A binder for this site on a BolA-like protein from Dikarya faced a mixed chemical problem. The edge of a β-strand offered backbone groups for hydrogen bonding, while the helices and loops beside it presented hydrophobic, polar and charged groups close together. Covering such a surface means fitting its shape while compensating the polar groups for the water they lose.

Target sequence: MASQTPIEDAIRQKITAALKPTTLDIHNDSHLHAHHEPMQGVTSKETHFRVIITSESFQSKMQAARHRLVYSLLKDELAQEGGIHALQLRTMTPEEEAKRKAQEAEAE

The starting design, an 88-residue minibinder: QFEPSDLTDEKMTEILRDVVKEFGAENYAGKYADEIKRFISEKYGISEENITLPEPAHGTLPLMIDAQDSKTGEWEWHFAFAPISELQ

Structure prediction before any mutation:
Amino acid sequence: MASQTPIEDAIRQKITAALKPTTLDIHNDSHLHAHHEPMQGVTSKETHFRVIITSESFQSKMQAARHRLVYSLLKDELAQEGGIHALQLRTMTPEEEAKRKAQEAEAE
Amino acid sequence: QFEPSDLTDEKMTEILRDVVKEFGAENYAGKYADEIKRFISEKYGISEENITLPEPAHGTLPLMIDAQDSKTGEWEWHFAFAPISELQ
């Protein structure tokens, strides 16, 4: 069955296979950019994403190494015409995610 | 420095245009990477260590910038690319 969201599916498949994330949040923001001139004749609904990844694979990796790894995994999606035009990315280990959630609960 | 919210798609494209105007698209990344990072840093106030210039592919110029939220201390990575035809 053909997917309605082939780019999001590719992101999920590639990140899952390589990083085995405990959390993977993929947010498609393309509708916020539909009025740009490059989008006027384009039917793609998958050009702008925000992605949040929690994975033990990020343990002991500096930020630069984390984002370089993710970039290498998604290179085809990022470089293709009509594909991802912009990507915002956050990465965490499970320990970092737990600390963030604890801090958010305390701020209540 | 720039907050993550300042690195809009429009801002990232503007930076790429400035780089192409100053250096030419054929000189993007590679041996001019340090000079290009310095140029971006001086013009926009972004630390060079937070700028990554991946190699061009398929007629596009990619740009990566890390920004830190001043309230939370959290880092957010921004990727953008533009076809060279948009930058000239």
């Amino acid at each position: 069955m053909a997917s309605q969201t082939p780019i999001e599916d590719a992101i999920r498949q590639k990140i899952t296979a390589a990083l085995k994330p405990t959390t993977l949040d993929i947010h498609n923001d393309s509708h916020l950019h539909a009025h740009h001139e490059p989008m006027q004749g384009v039917t793609s609904k998958e050009t702008h994403f925000r992605v949040i990844i929690t994975s033990e694979s990020f343990q002991s990796k500096m930020q630069a190494a984390r984002h370089r790894l993710v970039y290498s995994l998604l290179k085809d999606e990022l470089a293709q015409e009509g594909g991802i035009h912009a990507l915002q990315l956050r990465t965490m280990t499970p320990e970092e995610e737990a600390k963030r959630k604890a801090q958010e609960a305390e701020a209540e | 420095q720039f907050e993550p919210s300042d690195l809009t798609d429009e801002k990232m494209t503007e930076i790429l245009r400035d780089v192409v105007k100053e250096f030419g698209a054929e000189n993007y990344a590679g041996k001019y990477a340090d000079e290009i990072k310095r140029f971006i840093s001086e013009k926009y106030g972004i630390s060079e260590e937070n700028i990554t210039l991946p190699e061009p592919a398929h007629g596009t110029l990619p740009l990566m910038i890390d920004a830190q939220d001043s309230k939370t201390g959290e880092w957010e990575w921004h990727f953008a690319f533009a076809p060279i035809s948009e930058l000239q």

All structures and changes in binding described here were computed, and none was measured. In the starting model, the binder's second strand paired with the target backbone at H85, L87 and L89. Each step made one edit to the baseline, meaning the best design up to that point. Edits always refer to binder residues.

## Step 1: M64W

M64W put tryptophan in place of a first-strand methionine that rested against target Y71. Predicted binding was reduced, and the starting design remained the baseline. The variant could not be placed reliably on the target, so its contacts are unknown. The rigid indole may have been too bulky for a space that suited a flexible methionine.

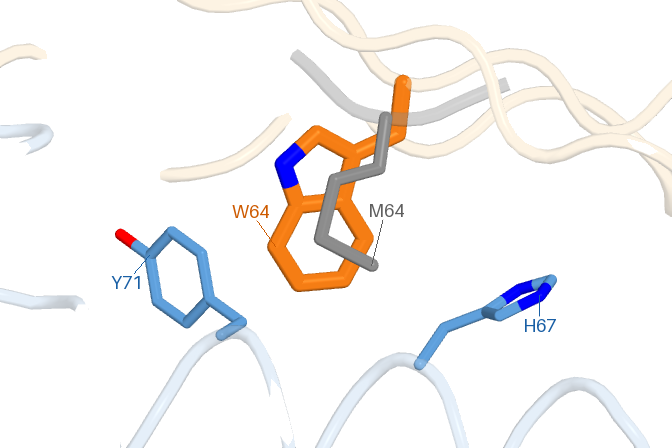
M64W is shown beside target H67 and Y71, with the old side chain in gray, the new one in orange and target residues in blue. Only one of the repeated predictions is pictured each time, with dashes for its possible hydrogen bonds; some don't hold up in repeat predictions, and the text doesn't count them.

## Step 2: H78F

On the binder's second strand, H78 lay against target Q88, and H78F exchanged its polar ring for a nonpolar one. The edit was expected to hurt and was not kept. Phenylalanine touched target A86 as well as Q88, and binder E76 gained a hydrogen bond to Q88. However, binder E10 lost its hydrogen bond to target H36, and binder E74 its salt bridge to target R90. Those losses may have outweighed the added packing.

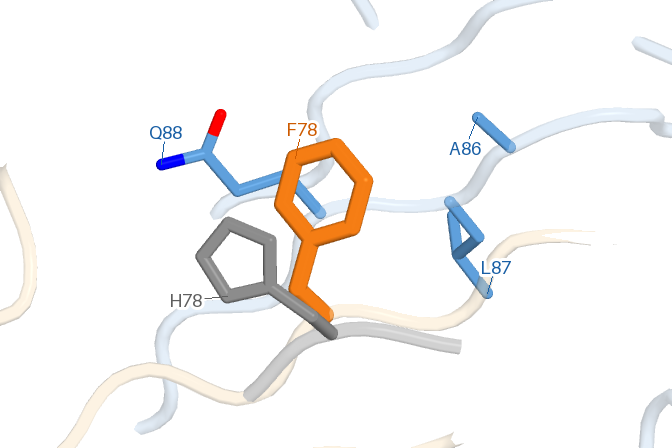
H78F is shown with target A86, L87 and Q88.

## Step 3: E86D

E86D shortened an acidic loop residue that only grazed target P38. Predicted binding was essentially unchanged, and the baseline stood. Aspartate made no lasting contact with the target. With the charge preserved and so little contact at stake, there was probably little to gain or lose.

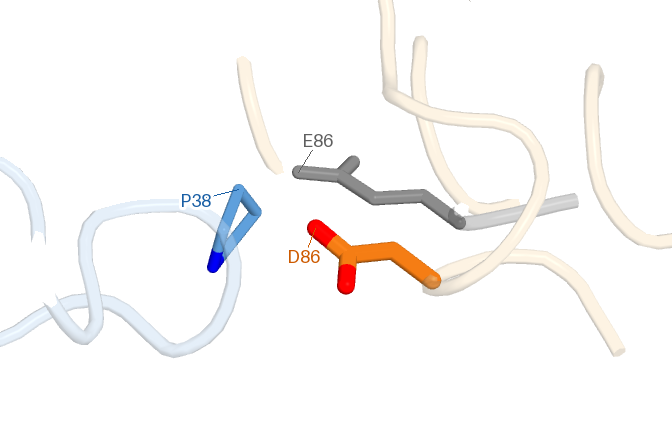
E86D is shown near target P38.

## Step 4: D66Y

Binder D66, on the first strand, formed a hydrogen bond with target H67. D66Y replaced this short acid with a large aromatic residue. The edit was predicted to be severely damaging and was discarded. No dependable model of the complex emerged, but tyrosine plausibly both removed a well-placed partner for the histidine and crowded its surroundings.

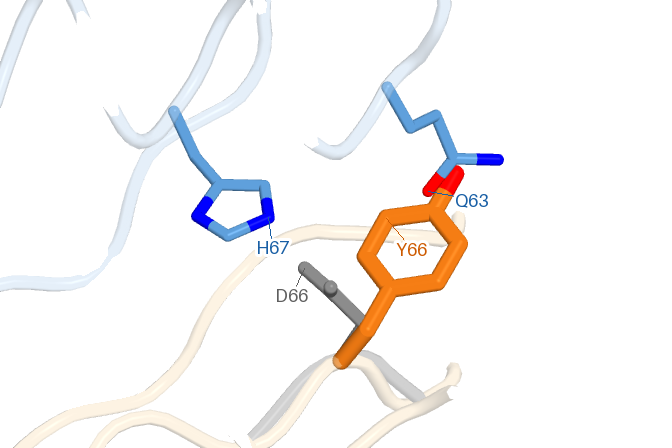
D66Y is shown with target Q63 and H67, with the variant laid onto the earlier design's pose.

## Step 5: W77H

W77H placed a smaller, more polar ring on the second strand, where tryptophan had packed against target H67 and L89 and paired with the backbone of L89. Predicted binding was improved, and this variant became the baseline.

Histidine kept those contacts and also touched target Q63 and T91, forming hydrogen bonds with both. Elsewhere, binder D66 settled against target H67, and binder F81 traded contact with target I84 for Y71. The new hydrogen bonds may have helped in this particular background, though their effect could not be separated from the shifts around them.

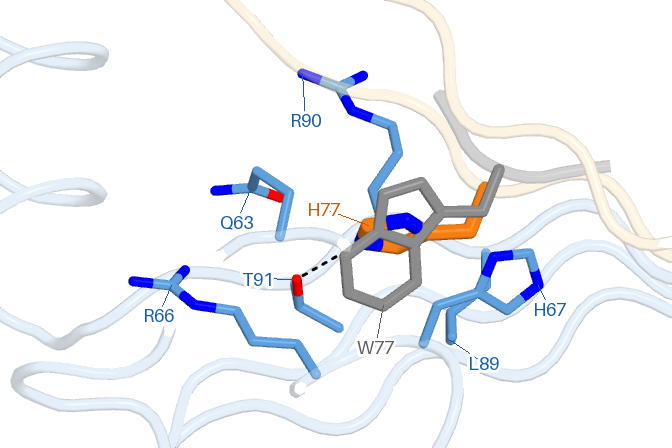
W77H is shown among target Q63, R66, H67, L89, R90 and T91.

## Step 6: I65H

I65H introduced histidine at a first-strand position that had only marginal contact with target H67. Predicted binding was sharply reduced, so isoleucine stayed. The variant's placement was uncertain, and the original contact was too slight to explain the loss. Isoleucine favors β-strands and packs well in protein interiors, so it may have been supporting the binder's own fold.

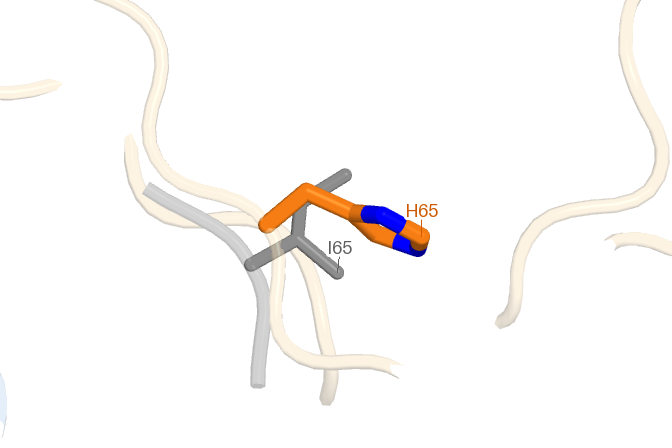
I65H is shown with no target residue close enough to be drawn.

## Step 7: W75Q

Binder W75, early in the second strand, leaned on target Q63. W75Q swapped its ring system for a flexible amide. This was expected to hurt badly, and the baseline was retained. The modelling gave no trustworthy bound arrangement. A broad aromatic face may have been needed here, either to cover the target glutamine or to brace the binder's strand.

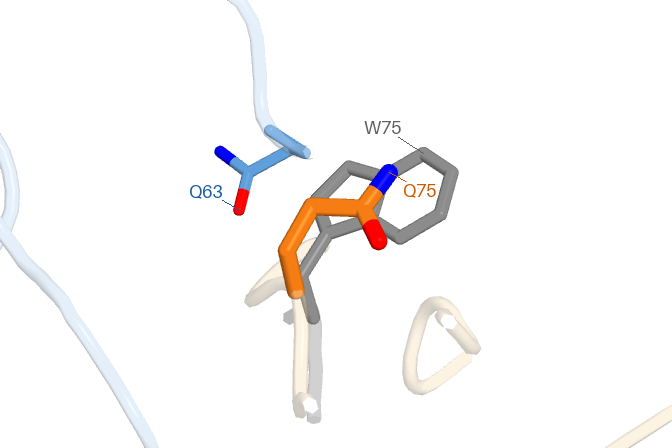
W75Q is shown with target Q63, with the variant superimposed on the earlier design's pose.

## Step 8: T60P

T60P put proline into the first strand, where threonine had just brushed target A79. The edit was predicted to be damaging and was dropped. Proline made the same faint contact, so the interface offered no explanation. Its restricted backbone and missing amide hydrogen could have disturbed the strand.

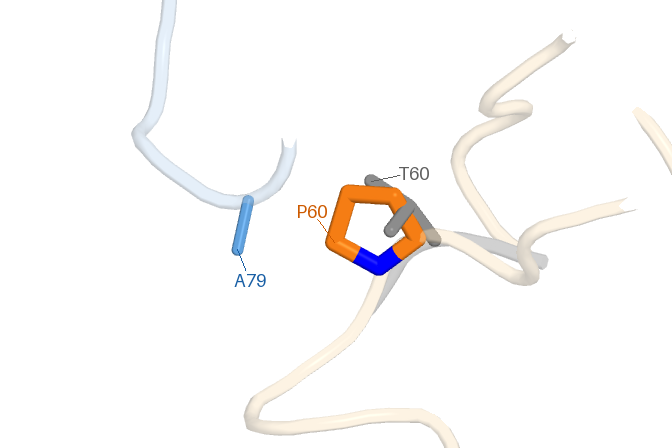
T60P is shown beside target A79.

## Step 9: A80F

Binder A80, on the second strand, scarcely reached target H85, and A80F extended it with a phenyl ring. The edit was predicted to be advantageous and joined W77H in the baseline.

Phenylalanine packed against target H85, probably covering surface that a methyl group had left open. Binder T52 also gained a hydrogen bond to target H67. The improvement came despite binder K37 approaching the similarly charged target R68, and binder H77 losing its packing against target T91.

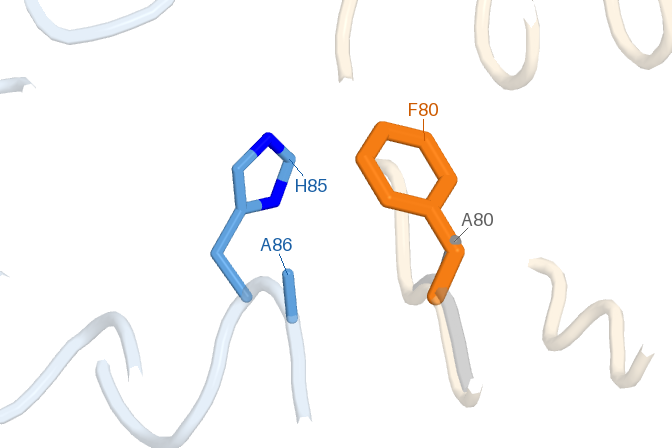
A80F is shown with target H85 and A86.

## Step 10: F81K

F81K replaced a hydrophobic ring on the second strand with a long, positively charged side chain. The phenylalanine had lain against target Y71 and L78, while its backbone bonded to target H85. Predicted binding was greatly improved, making W77H/A80F/F81K the baseline.

Lysine preserved the bonds to H85 and added hydrogen bonds to the target backbone at L78, Q80 and I84, where a helix gave way to a loop. Carbonyl oxygens at a helix end often lack partners within the protein, so an ammonium group probably suited this spot better than a ring that could not donate hydrogen bonds. Binder H58, M64 and H77 also gained packing against target E81, R68 and T91, respectively. Meanwhile, binder T52 lost its bond to target H67, and binder F79 lost contact with target H67 and L89.

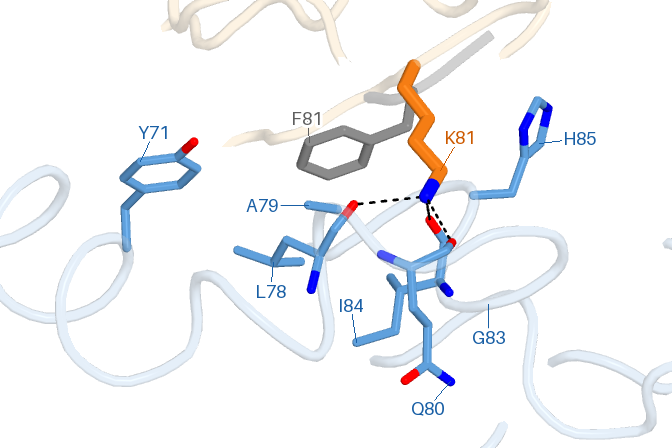
F81K is shown among target Y71, L78, A79, Q80, G83, I84 and H85.

## Step 11: E76L

Binder E76, on the second strand, lay across target Q88 and R90, with a hydrogen bond to the first and a salt bridge to the second. E76L made it nonpolar. The edit was predicted to be tolerated, but without a clear gain it was not adopted.

Leucine still touched both residues. Binder H78 and the backbone of binder L7 now bonded to target Q88, and binder D66 touched target A64, although binder E10 lost its bond to target H36. Retained packing and substitute hydrogen bonds may have made up for the missing carboxylate.

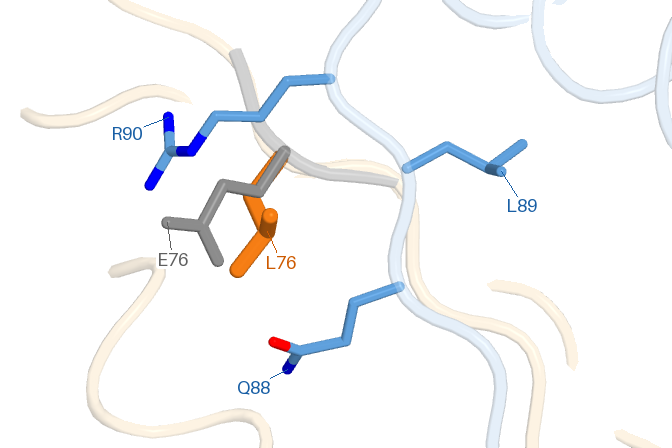
E76L is shown with target Q88, L89 and R90.

## Step 12: H78R

H78R put arginine in place of the histidine resting on target Q88. Predicted binding was about the same, and histidine stayed. Arginine covered the same glutamine, while packing elsewhere increased at target A64 and H85 and decreased at target L87 and R90. Taken with H78F, this suggested that a polar side chain suited the position better than a purely hydrophobic ring.

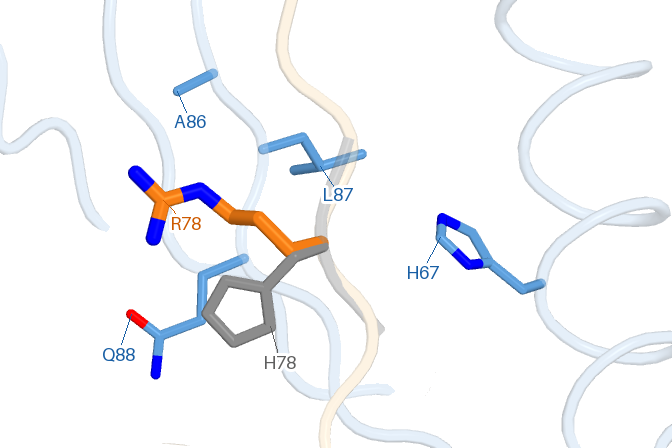
H78R is shown with target H67, A86, L87 and Q88.

## Step 13: K81R

Binder K81 donated hydrogen bonds to the target backbone at L78, Q80 and I84. K81R exchanged its ammonium group for a guanidinium. This was expected neither to help nor to hurt appreciably, so lysine remained.

Arginine kept those bonds, added another to the backbone of target A79, and packed against target A79 and H85. Binder A57 also reached A79, while binder E10 lost its bond to target H36. Either positive donor apparently satisfied this site, and the extra contacts brought no net benefit.

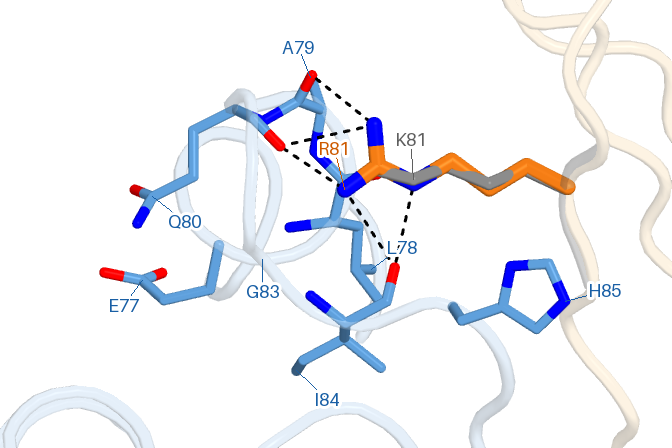
K81R is shown among target E77, L78, A79, Q80, G83, I84 and H85.

## Step 14: P54T

P54T changed a loop proline that sat against the ring of target Y71. Predicted binding was reduced, and the edit was set aside. Threonine had no persistent target contact. Binder T52 lost its packing against target R68, as did binder M64 against target H67 and R68, though binder F79 gained contact with target I84. Proline probably both supplied a surface for the tyrosine and held the loop in shape.

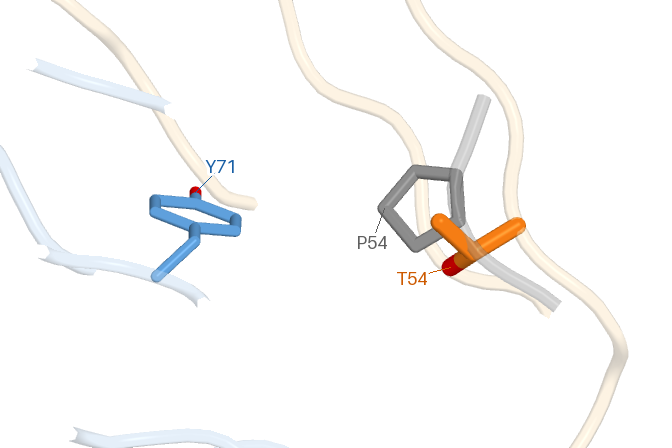
P54T is shown near target Y71.

## Step 15: H77W

H77W restored the original tryptophan, now alongside binder F80 and K81. The histidine had bonded to target Q63 and T91 and also packed against target H67 and L89. Predicted binding was roughly unchanged, and the baseline kept histidine.

Tryptophan maintained the backbone pairing and touched target H67, Y71, L87 and L89, while binder T52 and M64 lost some packing on the target helix. Hydrophobic contact may have compensated for the lost hydrogen bonds. The advantage of histidine in step 5 therefore appeared to depend on the surrounding sequence.

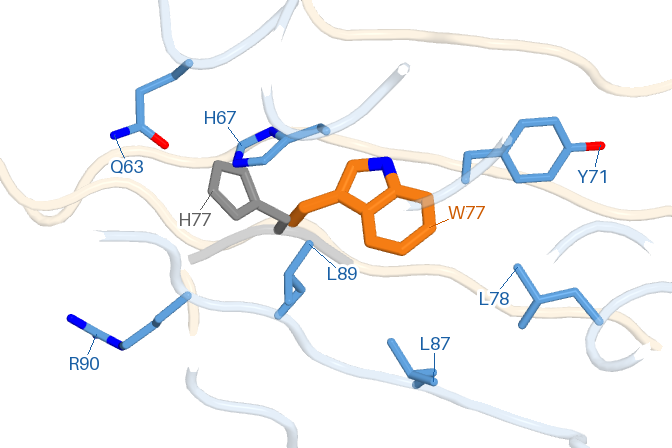
H77W is shown among target Q63, H67, Y71, L78, L87, L89 and R90.

## Step 16: W75Y

W75Y substituted tyrosine for the tryptophan lying against target Q63. The exchange was predicted to be tolerated, with no clear advantage, and was not carried forward. Tyrosine preserved that contact, although binder E10 lost its bond to target H36. The contrast with W75Q suggested that an aromatic ring mattered more here than its exact size.

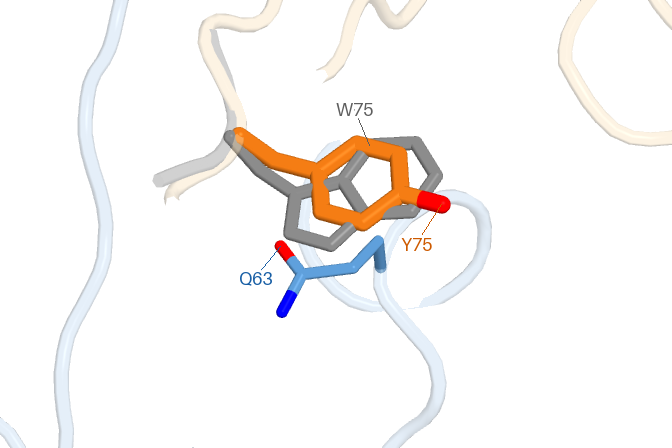
W75Y is shown beside target Q63.

## Step 17: D66T

Binder D66 both touched target H67 and formed a hydrogen bond with it. D66T replaced the acid with a neutral, branched alcohol. Predicted binding was effectively unchanged, leaving the baseline in place. Threonine also bonded to target H67 and rested against target Q63. Alongside D66Y, this pointed to a need for a compact hydrogen-bonding group, with the negative charge optional.

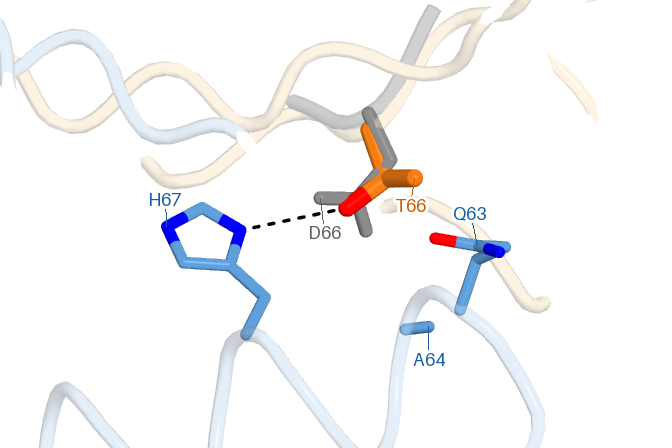
D66T is shown with target Q63, A64 and H67.

## The best design and what the target favors

The best design overall was W77H/A80F/F81K. Its predicted binding was greatly improved over the start, and its interface was modelled with confidence.

Final sequence: QFEPSDLTDEKMTEILRDVVKEFGAENYAGKYADEIKRFISEKYGISEENITLPEPAHGTLPLMIDAQDSKTGEWEHHFFKAPISELQ

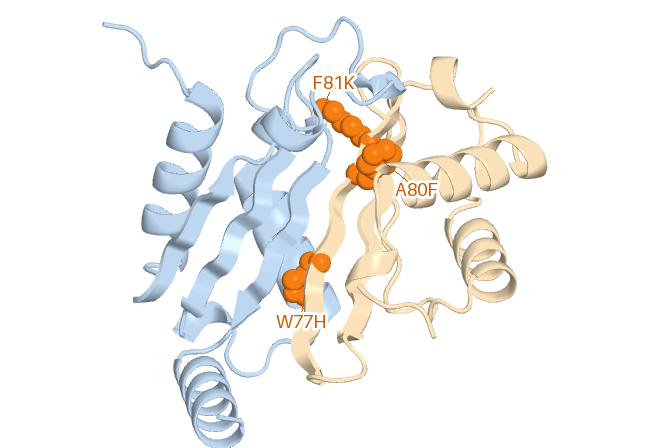
The whole final complex is shown with the target in pale blue, the binder in pale orange and the side chains that differ from the start as orange spheres.

The predictions favored a binder strand paired through positions 77, 79 and 81 with the target backbone at L89, L87 and H85. The largest gain came from a long, positive hydrogen-bond donor at binder position 81, where lysine and arginine served about equally in reaching the target backbone at L78, Q80 and I84. Aromatic rings were favored at binder position 80, against target H85, and at position 75, against target Q63. In the final background, binder position 77 accepted histidine or tryptophan, 76 glutamate or leucine, and 78 histidine or arginine.

Along the target helix, the predictions favored a small hydrogen-bonding residue at binder position 66, facing target H67, and binder P54 and M64 against target Y71. Binder F79 also packed there, but was never varied. The changes to avoid were bulky rings at binder positions 64 and 66, phenylalanine at 78, and loss of the ring at 54 or 75. Proline at 60 and histidine at 65 were also disfavored, even though the residues they replaced hardly met the target.